# Reading a nanobody interface, one mutant at a time

The target is a lipocalin-like domain-containing protein from Polynucleobacter, and the binder is a nanobody. Both are numbered sequentially along the chains shown.

Target sequence: MLGTWTGMSNSAVSGAGHFHPTEAGKEKAVRFRSVEYVMVIDKEEGRNFVGSIGATNNKHSTDAKRKEVLMGAYAKDMKSGVMVNETGSFTFKLADSKNLEVCYTQVSASPKVASCFEMTKK

Starting binder sequence: QVQLVESGGGLVQAGDSLTLSCAASGRDVDFFEFGWFRQHPGKEREFVASIGMEDGSTYYADSVKGRFTISRDDVKNMVYLQMNSLKPEDTAVYYCAAKDAYYGIGYGGNKEYWGQGTQVTVSS

In silico complex, binder last:
């Protein structure tokens, strides 16, 4: 998993509404969103690894924003496993050395997020 | 964190135009929704205008629709309120506001930030 991974999310999200009350009612229920993420895994030790994940704003910069620390562990097969950040958890599966499938859940924080998507290694 | 600093307020006459500016600084402000609110003497803050993060959608209070225009410059991290055809009723302290509109992996979507306000006075 060492290296830099990028991918576009496909998410169902809920959270705080807009400033305007009528939009807040509609927007708070559930929204469907895609966000570009950059994941960097910078250390592996046995079955454990650490890194970060952040979002990019496609309008202005490829620099990752909203970076959170990731901690991860492989299953025994060394091809699948789990990761956690401060707000939720991932399951992952390596399709090959450059293609990663992830599913993310965030339930105790705002926003609530359910997302499954693919990432590719740079 | 995010800081908002308004400028451009002042004394003008009815029928004049005025542009308010809000400088936004801090982490990841390009994921924020921005708005303008105003507070008349002795009253609560009221909504004036907002501009969204995703598609730049705008919304206006009925009392300013057609006269005021909100815009944003995400390169300079500036938010503007163009106020045309000003009326004495528009006299208020105007506040820039920001709301985290990031809805994704990690914290977001609930935190609000407010500027200190800029006075606009419209004389007849």
């Amino acid at each position: 998993m060492l290296g830099t991974w990028t991918g576009m999310s496909n998410s169902a999200v809920s959270g705080a509404g807009h400033f305007h009350p009528t939009e807040a009612g509609k927007e708070k229920a559930v929204r469907f969103r895609s966000v570009e993420y950059v994941m960097v895994i910078d250390k592996e030790e046995g079955r454990n690894f650490v890194g970060s994940i952040g979002a990019t704003n496609n309008k202005h910069s490829t620099d990752a924003k909203r970076k959170e620390v990731l901690m991860g562990a492989y299953a025994k097969d060394m091809k699948s496993g789990v990761m956690v950040n401060e707000t939720g958890s991932f399951t992952f599966k390596l399709a090959d050395s450059k293609n990663l499938e992830v599913c993310y859940t965030q339930v105790s924080a705002s926003p609530k997020v359910a997302s499954c998507f693919e990432m590719t290694k740079k | 964190q995010v800081q908002l600093v308004e400028s451009g307020g002042g004394l003008v006459q009815a029928g004049d135009s005025l542009t308010l500016s809000c400088a936004a600084s801090g982490r990841d402000v390009d994921f924020f929704e921005f708005g303008w609110f105003r507070q008349h003497p002795g009253k609560e803050r009221e909504f004036v205008a907002s501009i969204g993060m995703e598609d730049g959608s705008t919304y206006y209070a009925d009392s300013v629709k057609g006269r005021f225009t909100i815009s944003r410059d995400d390169v300079k991290n500036m938010v503007y309120l163009q106020m045309n055809s000003l009326k004495p009723e528009d006299t208020a302290v105007y506040y820039c506001a920001a709301k985290d509109a990031y809805y994704g992996i990690g914290y977001g979507g609930n935190k609000e930030y407010w500027g200190q306000g800029t006075q606009v006075t419209v004389s007849s």

The site on the target offers three kinds of surface. One is a ridge formed by His18, Phe19 and His20. Another is a basic area that includes Arg31, Arg33, Lys65 and Arg66. The third is a greasy, aromatic pocket lined by Tyr37, Ile53, Phe90, Tyr104 and Phe117. The starting binder was modelled with CDR1 and CDR2 near the ridge and the basic area, while CDR3 reached into the pocket.

Every structure here, and every gain, loss or tie, was computed rather than measured. Whether any of these designs really binds is unknown. Each mutant was compared with the best design so far, the baseline.

## 1. E33T + Y103F + N110V

In CDR1, Glu33 hydrogen-bonded to the target's His18 and packed against His18 and Phe19. In CDR3, Tyr103 lay against Val13, Ala16 and Arg33, and Asn110 hydrogen-bonded to the target's Ser110.

Against the target, the triple mutant was predicted to perform worse than the baseline, which stayed unchanged. The model didn't settle on a reliable placement, so the contacts can't explain the result. Losing glutamate's negative charge may have contributed, but the three mutations weren't separated.

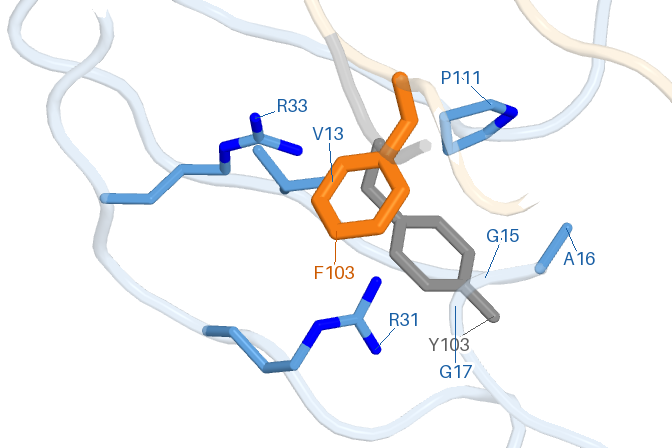
Y103F in CDR3, near the target's Val13, Ala16 and Arg33. Here and below, any dashes link polar atoms that lie close in one sampled model; only those that persist from model to model count as bonds in the text.

## 2. Y102L + Y107W + G108N

All three positions are in CDR3. Tyr102 hydrogen-bonded to the target's Tyr37 and packed on Ala55 and Arg66. Tyr107 rested on Thr87, and Gly108 made only slight contact with the target.

Per the run, this mutant appeared to boost predicted binding, and it became the new baseline. Leu102 packed on Val35, Ala55 and Arg66, with its backbone hydrogen-bonded to Arg33. Trp107 moved onto Pro111, and its backbone hydrogen-bonded to Gln106. Asn108 still touched the target only lightly. Tryptophan's larger aromatic surface may have helped, though the trio can't be untangled.

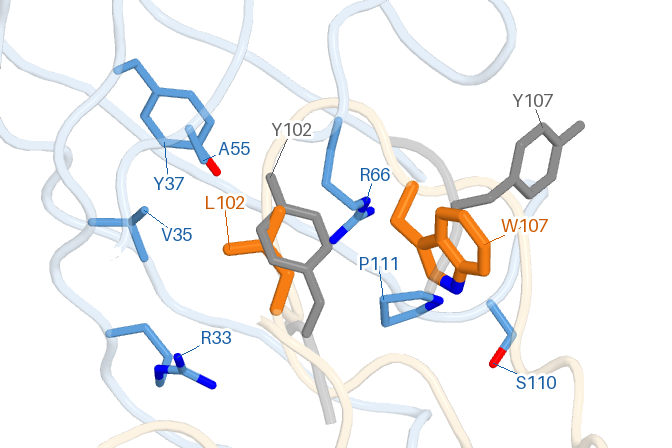
Y102L and Y107W in CDR3, with the target's Val35, Arg66 and Pro111.

## 3. G52L

Gly52, in CDR2, had no lasting contact with the target.

Introduced into the binder, G52L gave a predicted affinity that was improved, and the mutation was kept. Leu52 now packed on His18, while the binder's Phe31 traded Lys65 for Val35. The likely reason is simple: a hydrophobic side chain now covered target surface that glycine had left bare.

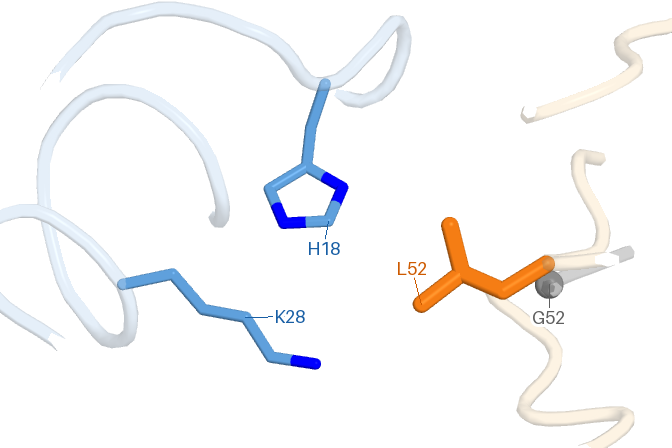
G52L in CDR2, beside the target's His18.

## 4. F34I + A97L

Phe34, in CDR1, only grazed the target's Phe19. Ala97, in CDR3, packed against the same residue.

Binding was examined for this pair, and the predicted result was a large gain over the baseline. Both mutations were carried forward. Ile34 still only grazed Phe19, and Leu97 still packed on it. Nearby, Ser50 joined the packing on Phe19, and Glu33 packed on His20 and hydrogen-bonded to its backbone. Lys99 lost a hydrogen bond to Gly17's backbone. Leucine's extra bulk against Phe19 is a plausible source of the gain, but F34I may have shared in it.

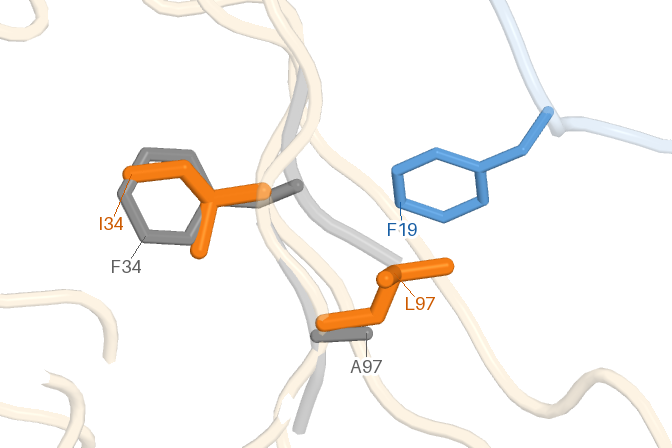
F34I and A97L, facing the target's Phe19.

## 5. K99R + L102F

Both positions are in CDR3. Lys99 packed on Gly17 and Phe19. Leu102 covered Val35, Ala55 and Arg66, with its backbone hydrogen-bonded to Arg33.

Against the target, the double mutant was predicted to perform far worse than the baseline, so neither mutation was kept. Arg99 held Phe19 but lost Gly17. Phe102 added Tyr37 to its packing but gave up the backbone bond to Arg33, which Tyr103's backbone took over. Phe31 also let go of Val35 and Thr56. These shifts don't clearly account for so large a drop, or show which mutation caused it.

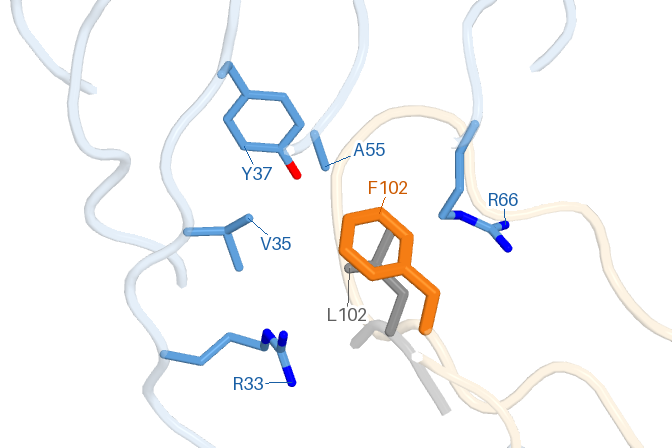
L102F in CDR3, with the target's Arg33, Val35 and Tyr37.

## 6. W107Y

By now Trp107 packed across the target's Ser14, Gly15, Ala16, Gly17 and Pro111.

Per the run, W107Y appeared to compromise predicted binding severely, and the tryptophan stayed. Tyr107 packed only on Gly17 and Pro111. Its side chain hydrogen-bonded to Gly17's backbone, and its own backbone bonded to Gln106. The smaller ring probably covered too little surface for those polar contacts to make up the difference.

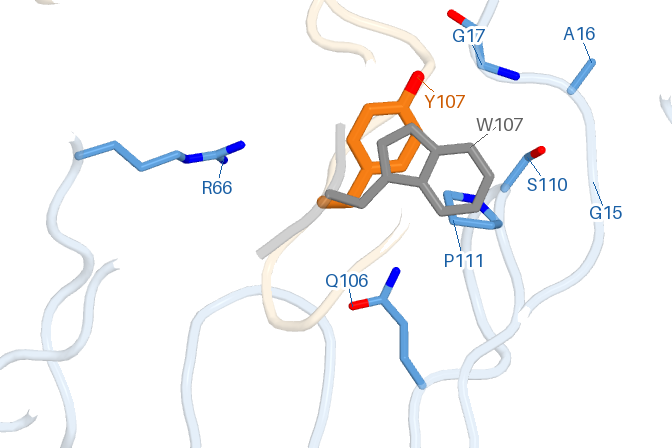
W107Y in CDR3, with the target's Gly15, Gly17 and Pro111.

## 7. Y103R

Tyr103 packed on Val13, Gly17, His18, Arg31 and Arg33, and its side chain hydrogen-bonded to the backbones of Gly17 and His18.

Introduced into the binder, Y103R gave a predicted affinity that was compromised, and the baseline stayed as it was. Arg103 packed only on Arg31. Placing one positive charge beside another probably hurt, as did losing the tyrosine's broad contacts.

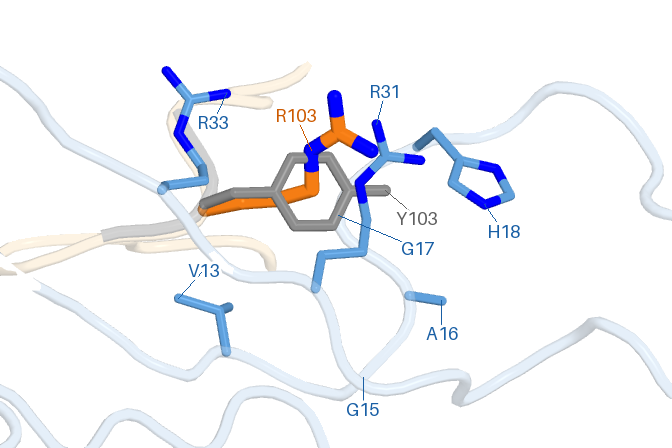
Y103R in CDR3, near the target's Gly17, Arg31 and Arg33.

## 8. Y59S

Tyr59, in CDR2, packed on the target's His20.

Binding was examined for Y59S, and the predicted result was a large loss relative to the baseline, so Tyr59 remained. Ser59 did form a hydrogen bond to His20. However, Glu33 lost its packing on His20 and its hydrogen bonds to the backbones of Phe19 and His20. Serine is probably too small to replace the aromatic ring's cover here.

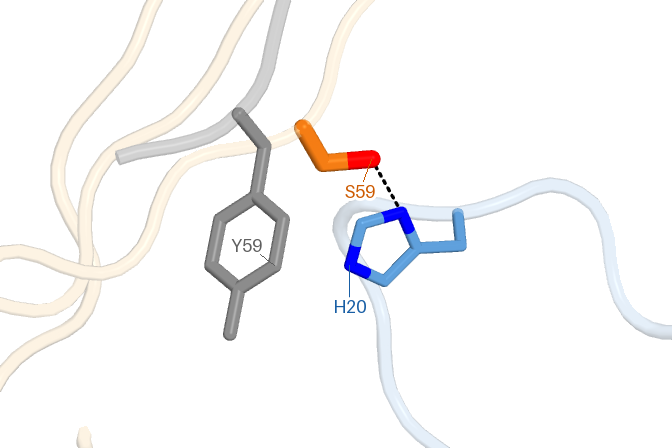
Y59S in CDR2, beside the target's His20.

## 9. F32L + S50T + L97Y

Phe32, in CDR1, made slight contact with Arg66. Ser50 in CDR2 and Leu97 in CDR3 both packed on Phe19.

Against the target, this mutant was predicted to perform far worse than the baseline, and none of its mutations was kept. Leu32 behaved much like Phe32, but Thr50 and Tyr97 both lost lasting contact with the target. Phe47 also came away from His20, and Lys99 from Gly17. Asp28 gained a salt bridge with Arg66. The larger side chains at 50 and 97 may have crowded the Phe19 contact, though the model doesn't show which mattered more.

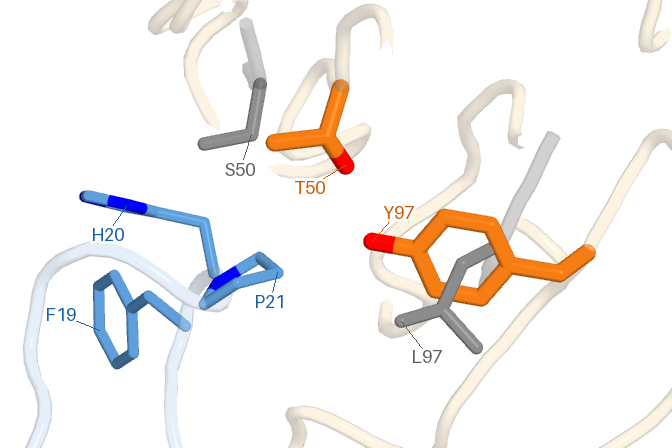
S50T and L97Y, around the target's Phe19 and His20.

## 10. S57K + L102F + E112D

L102F returned with different partners. Leu102 still packed on Val35, Ala55 and Arg66, with its backbone bonded to Arg33. Ser57 in CDR2 and Glu112 in CDR3 had no lasting contact with the target.

Per the run, this mutant appeared to boost predicted binding, and all three mutations joined the baseline. Phe102 kept its predecessor's contacts, including the backbone bond, and added Tyr37. Lys57 and Asp112 still made no lasting contact. Elsewhere, Glu33 gained a hydrogen bond to His18, and Gly106's backbone switched its bond from Arg66 to Gln106. Phenylalanine's larger aromatic surface is a reasonable explanation, but the other two mutations can't be ruled out.

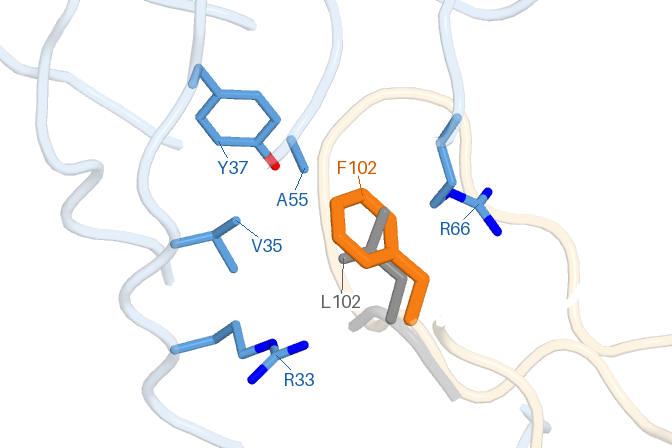
L102F in CDR3, with the target's Val35, Tyr37 and Ala55.

## 11. S50Y + Y59F + I105T

Ser50 packed on Phe19, and Tyr59 on His20. Ile105, in CDR3, packed on Tyr37, Phe90, Tyr104 and Phe117, while its backbone hydrogen-bonded to Tyr37.

Introduced into the binder, the three mutations gave a predicted affinity that was greatly compromised, and the baseline held. No dependable arrangement emerged, so new contacts can't be described. Threonine's polarity may suit this greasy pocket poorly, but the loss can't be assigned to one mutation.

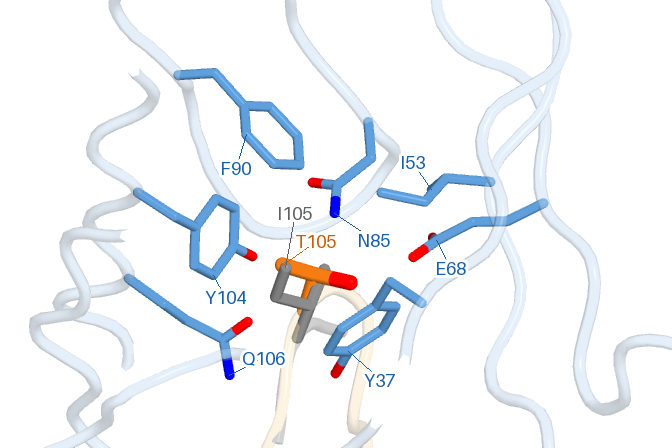
I105T in CDR3, among the target's Tyr37, Phe90 and Tyr104.

## 12. D30N + Y59K + F102L

Asp30, in CDR1, packed on Lys65 and formed a salt bridge with it. Tyr59 covered His20, and Phe102 spanned Val35, Tyr37, Ala55 and Arg66.

Binding was examined for this trio, and the predicted result was a large loss relative to the baseline, which was retained. Asn30 only brushed Asn57. Lys59 stayed on His20 and added a salt bridge with the target's Glu23. Leu102 lost Tyr37, and Glu33 lost His18. Removing Asp30's charge opposite a lysine probably cost something, but its share is unknown.

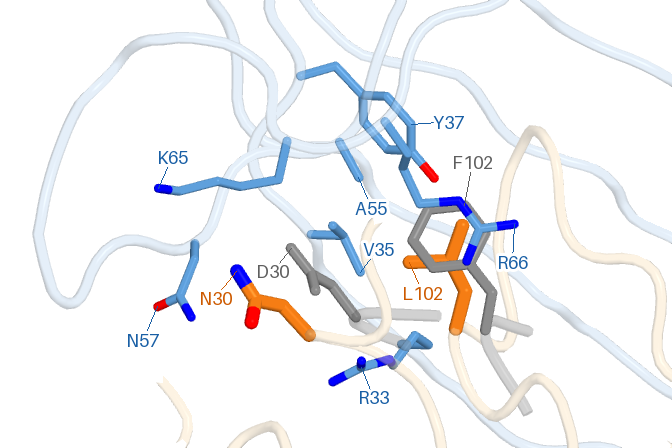
D30N and F102L, near the target's Tyr37, Lys65 and Arg66.

## 13. F31W + E33V + F102D

Phe31, in CDR1, packed on Ala55, Asn57 and Arg66. Glu33 hydrogen-bonded to His18 and His20 and to the backbones of Phe19 and His20. Phe102 packed on Val35, Tyr37, Ala55 and Arg66.

Against the target, this mutant was predicted to perform far worse than the baseline, and nothing was carried forward. Its placement was too uncertain to read contacts from. Valine's side chain can't form glutamate's hydrogen bonds, which is one likely cost among three changes.

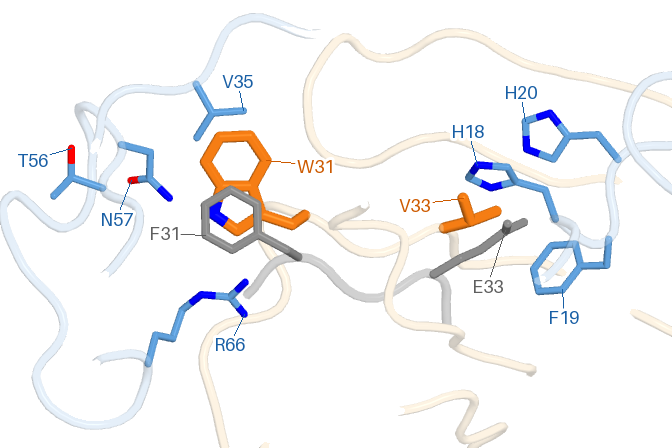
F31W and E33V in CDR1, near the target's His18, Phe19 and Asn57.

## 14. Y59N + W107L + N108R

Tyr59 packed on His20. Trp107 covered Val13, Ser14, Gly15, Pro111 and Val113; its side chain hydrogen-bonded to Ala16's backbone, and its backbone to Gln106. Asn108 lightly touched Pro111.

Per the run, the combination appeared to compromise predicted binding severely, and the baseline was unchanged. Arg108 gained packing on Ala16 and Pro111, plus hydrogen bonds to the backbones of Ser14 and Gly15. But Asn59 lost lasting contact, and Leu107 touched only Thr87. The lost aromatic surface probably outweighed the arginine's new contacts.

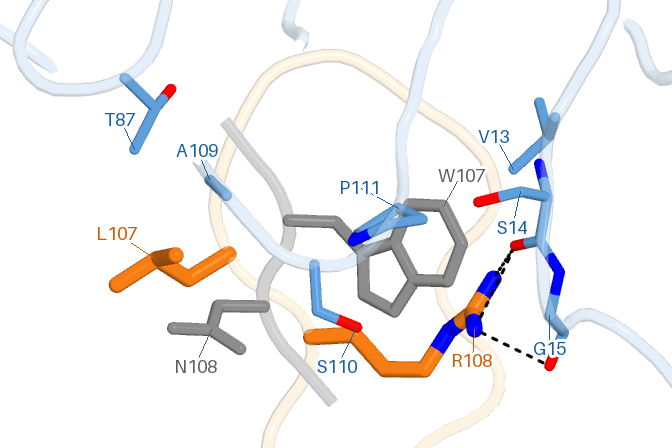
W107L and N108R in CDR3, with the target's Ser14, Gly15 and Pro111.

## 15. F31L + W107Y

Phe31 packed on Ala55, Asn57 and Arg66, while Trp107 held the broad set of contacts just described.

Introduced into the binder, the pair gave a predicted affinity that was greatly compromised, and both aromatics stayed. Leu31 shifted to Lys65 and Arg66. Tyr107 only skimmed Glu68, Thr87 and Gln106. The lost tryptophan surface is a likely cause, in keeping with the earlier W107Y mutant, but F31L's effect remains unclear.

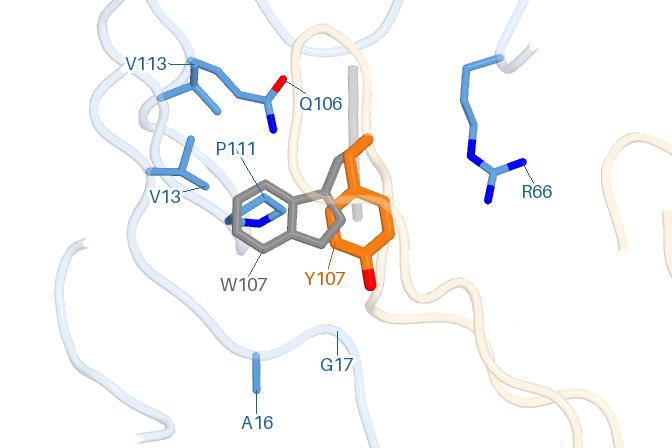
W107Y in CDR3, with the target's Val13, Pro111 and Val113.

## 16. Y59K + N110S

Tyr59 packed on His20, and Asn110's side chain hydrogen-bonded to the backbone of the target's Ser110.

Binding was examined for this pair, and the predicted result was a large loss relative to the baseline, so neither mutation was kept. Lys59 left His20 for a salt bridge with Glu23, and the binder's new Ser110 had no lasting contact. Glu33 also lost His18. Trading aromatic packing for a charge pair may have been a poor exchange, though N110S could have contributed.

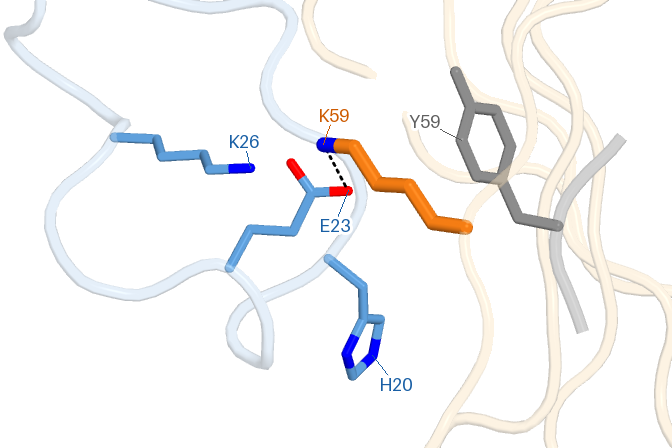
Y59K in CDR2, between the target's His20 and Glu23.

## 17. G106M

Gly106, in CDR3, hydrogen-bonded through its backbone to the target's Gln106.

Against the target, G106M was predicted to perform far worse than the baseline, and glycine stayed. Met106 packed on Tyr37, Ile53, Gly54 and Glu68, but the backbone bond disappeared. Ile105 also lost Phe90, and Tyr103 lost Arg33. The bulky side chain probably disturbed its neighbors more than its own packing helped.

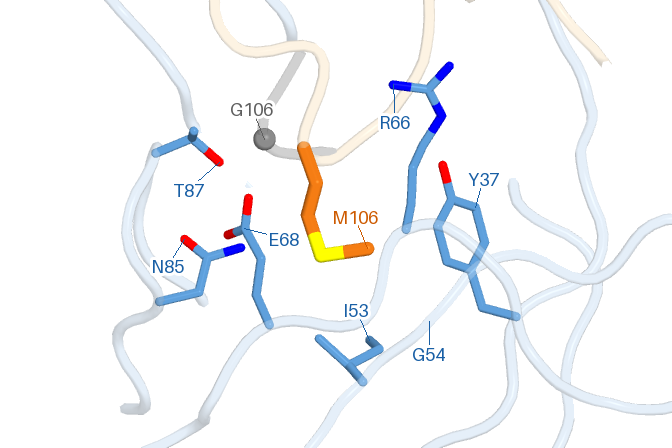
G106M in CDR3, near the target's Tyr37, Ile53 and Glu68.

## 18. I34T + F102L

Ile34 made slight contact with Phe19. Phe102 packed on Val35, Tyr37, Ala55 and Arg66, with its backbone bonded to Arg33.

Per the run, this pair appeared to compromise predicted binding severely, and the baseline stood. The modelled placement was unreliable, so the contacts offer no explanation. Both changes reduced hydrophobic surface, which may have mattered.

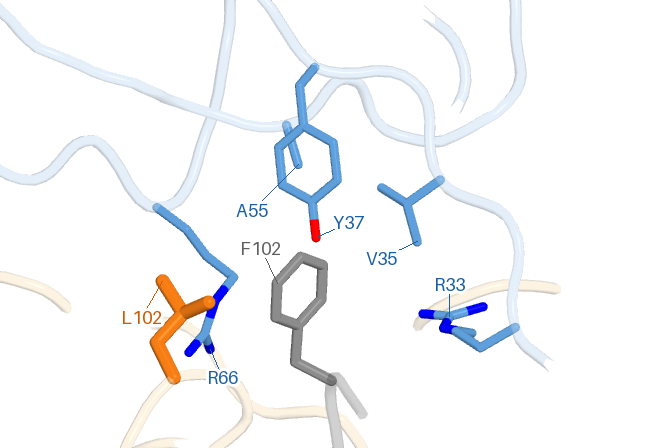
F102L laid onto the earlier design's pose, with the target's Val35, Tyr37 and Arg66.

## The final design

The best design overall was the one set by S57K + L102F + E112D, on top of the earlier gains. Relative to the start, it carries F34I, G52L, S57K, A97L, Y102F, Y107W, G108N and E112D. Its predicted binding was far better than the starting design's.

Final binder sequence: QVQLVESGGGLVQAGDSLTLSCAASGRDVDFFEIGWFRQHPGKEREFVASILMEDGKTYYADSVKGRFTISRDDVKNMVYLQMNSLKPEDTAVYYCLAKDAFYGIGWNGNKDYWGQGTQVTVSS

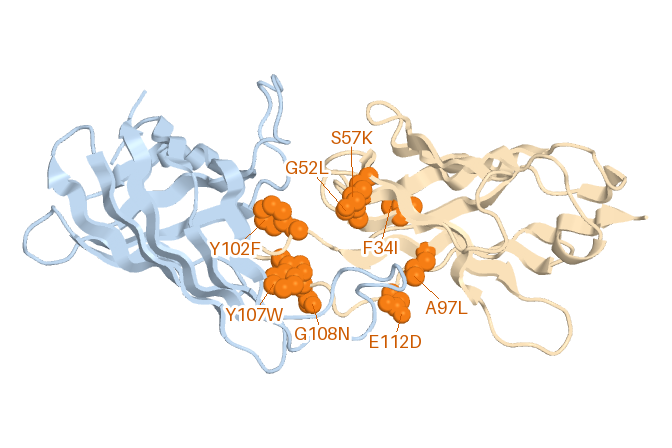
The whole final complex, with the target in pale blue, the binder in pale orange and the changed side chains as orange spheres.

## What this target wants from a binder

The predictions favor broad aromatic cover at two positions. Tyr59 belongs over His20: serine alone was costly, and every mutant with phenylalanine, lysine or asparagine there also lost, though always alongside other changes. Trp107 suits the surface around Val13 to Gly15 and Pro111; tyrosine alone fell far short.

Hydrophobic side chains suit the ridge and pocket. Leu52 helped by itself on His18. Leu97 on Phe19, Phe102 by Tyr37 and Ile105 in the pocket are supported only by combined mutants, and Phe102 appeared in both a gain and a loss.

Near the target's positive charges, the predictions favor acids such as Asp30 and disfavor an added arginine at 103, where tyrosine did better. Glu33 looks worth keeping for its hydrogen bonds along the ridge, although its replacements were never tested alone. Gly106 is best left small.

The main things to avoid are shrinking the aromatics, adding bulk at Gly106, and assuming that a new hydrogen bond or salt bridge will repay lost packing.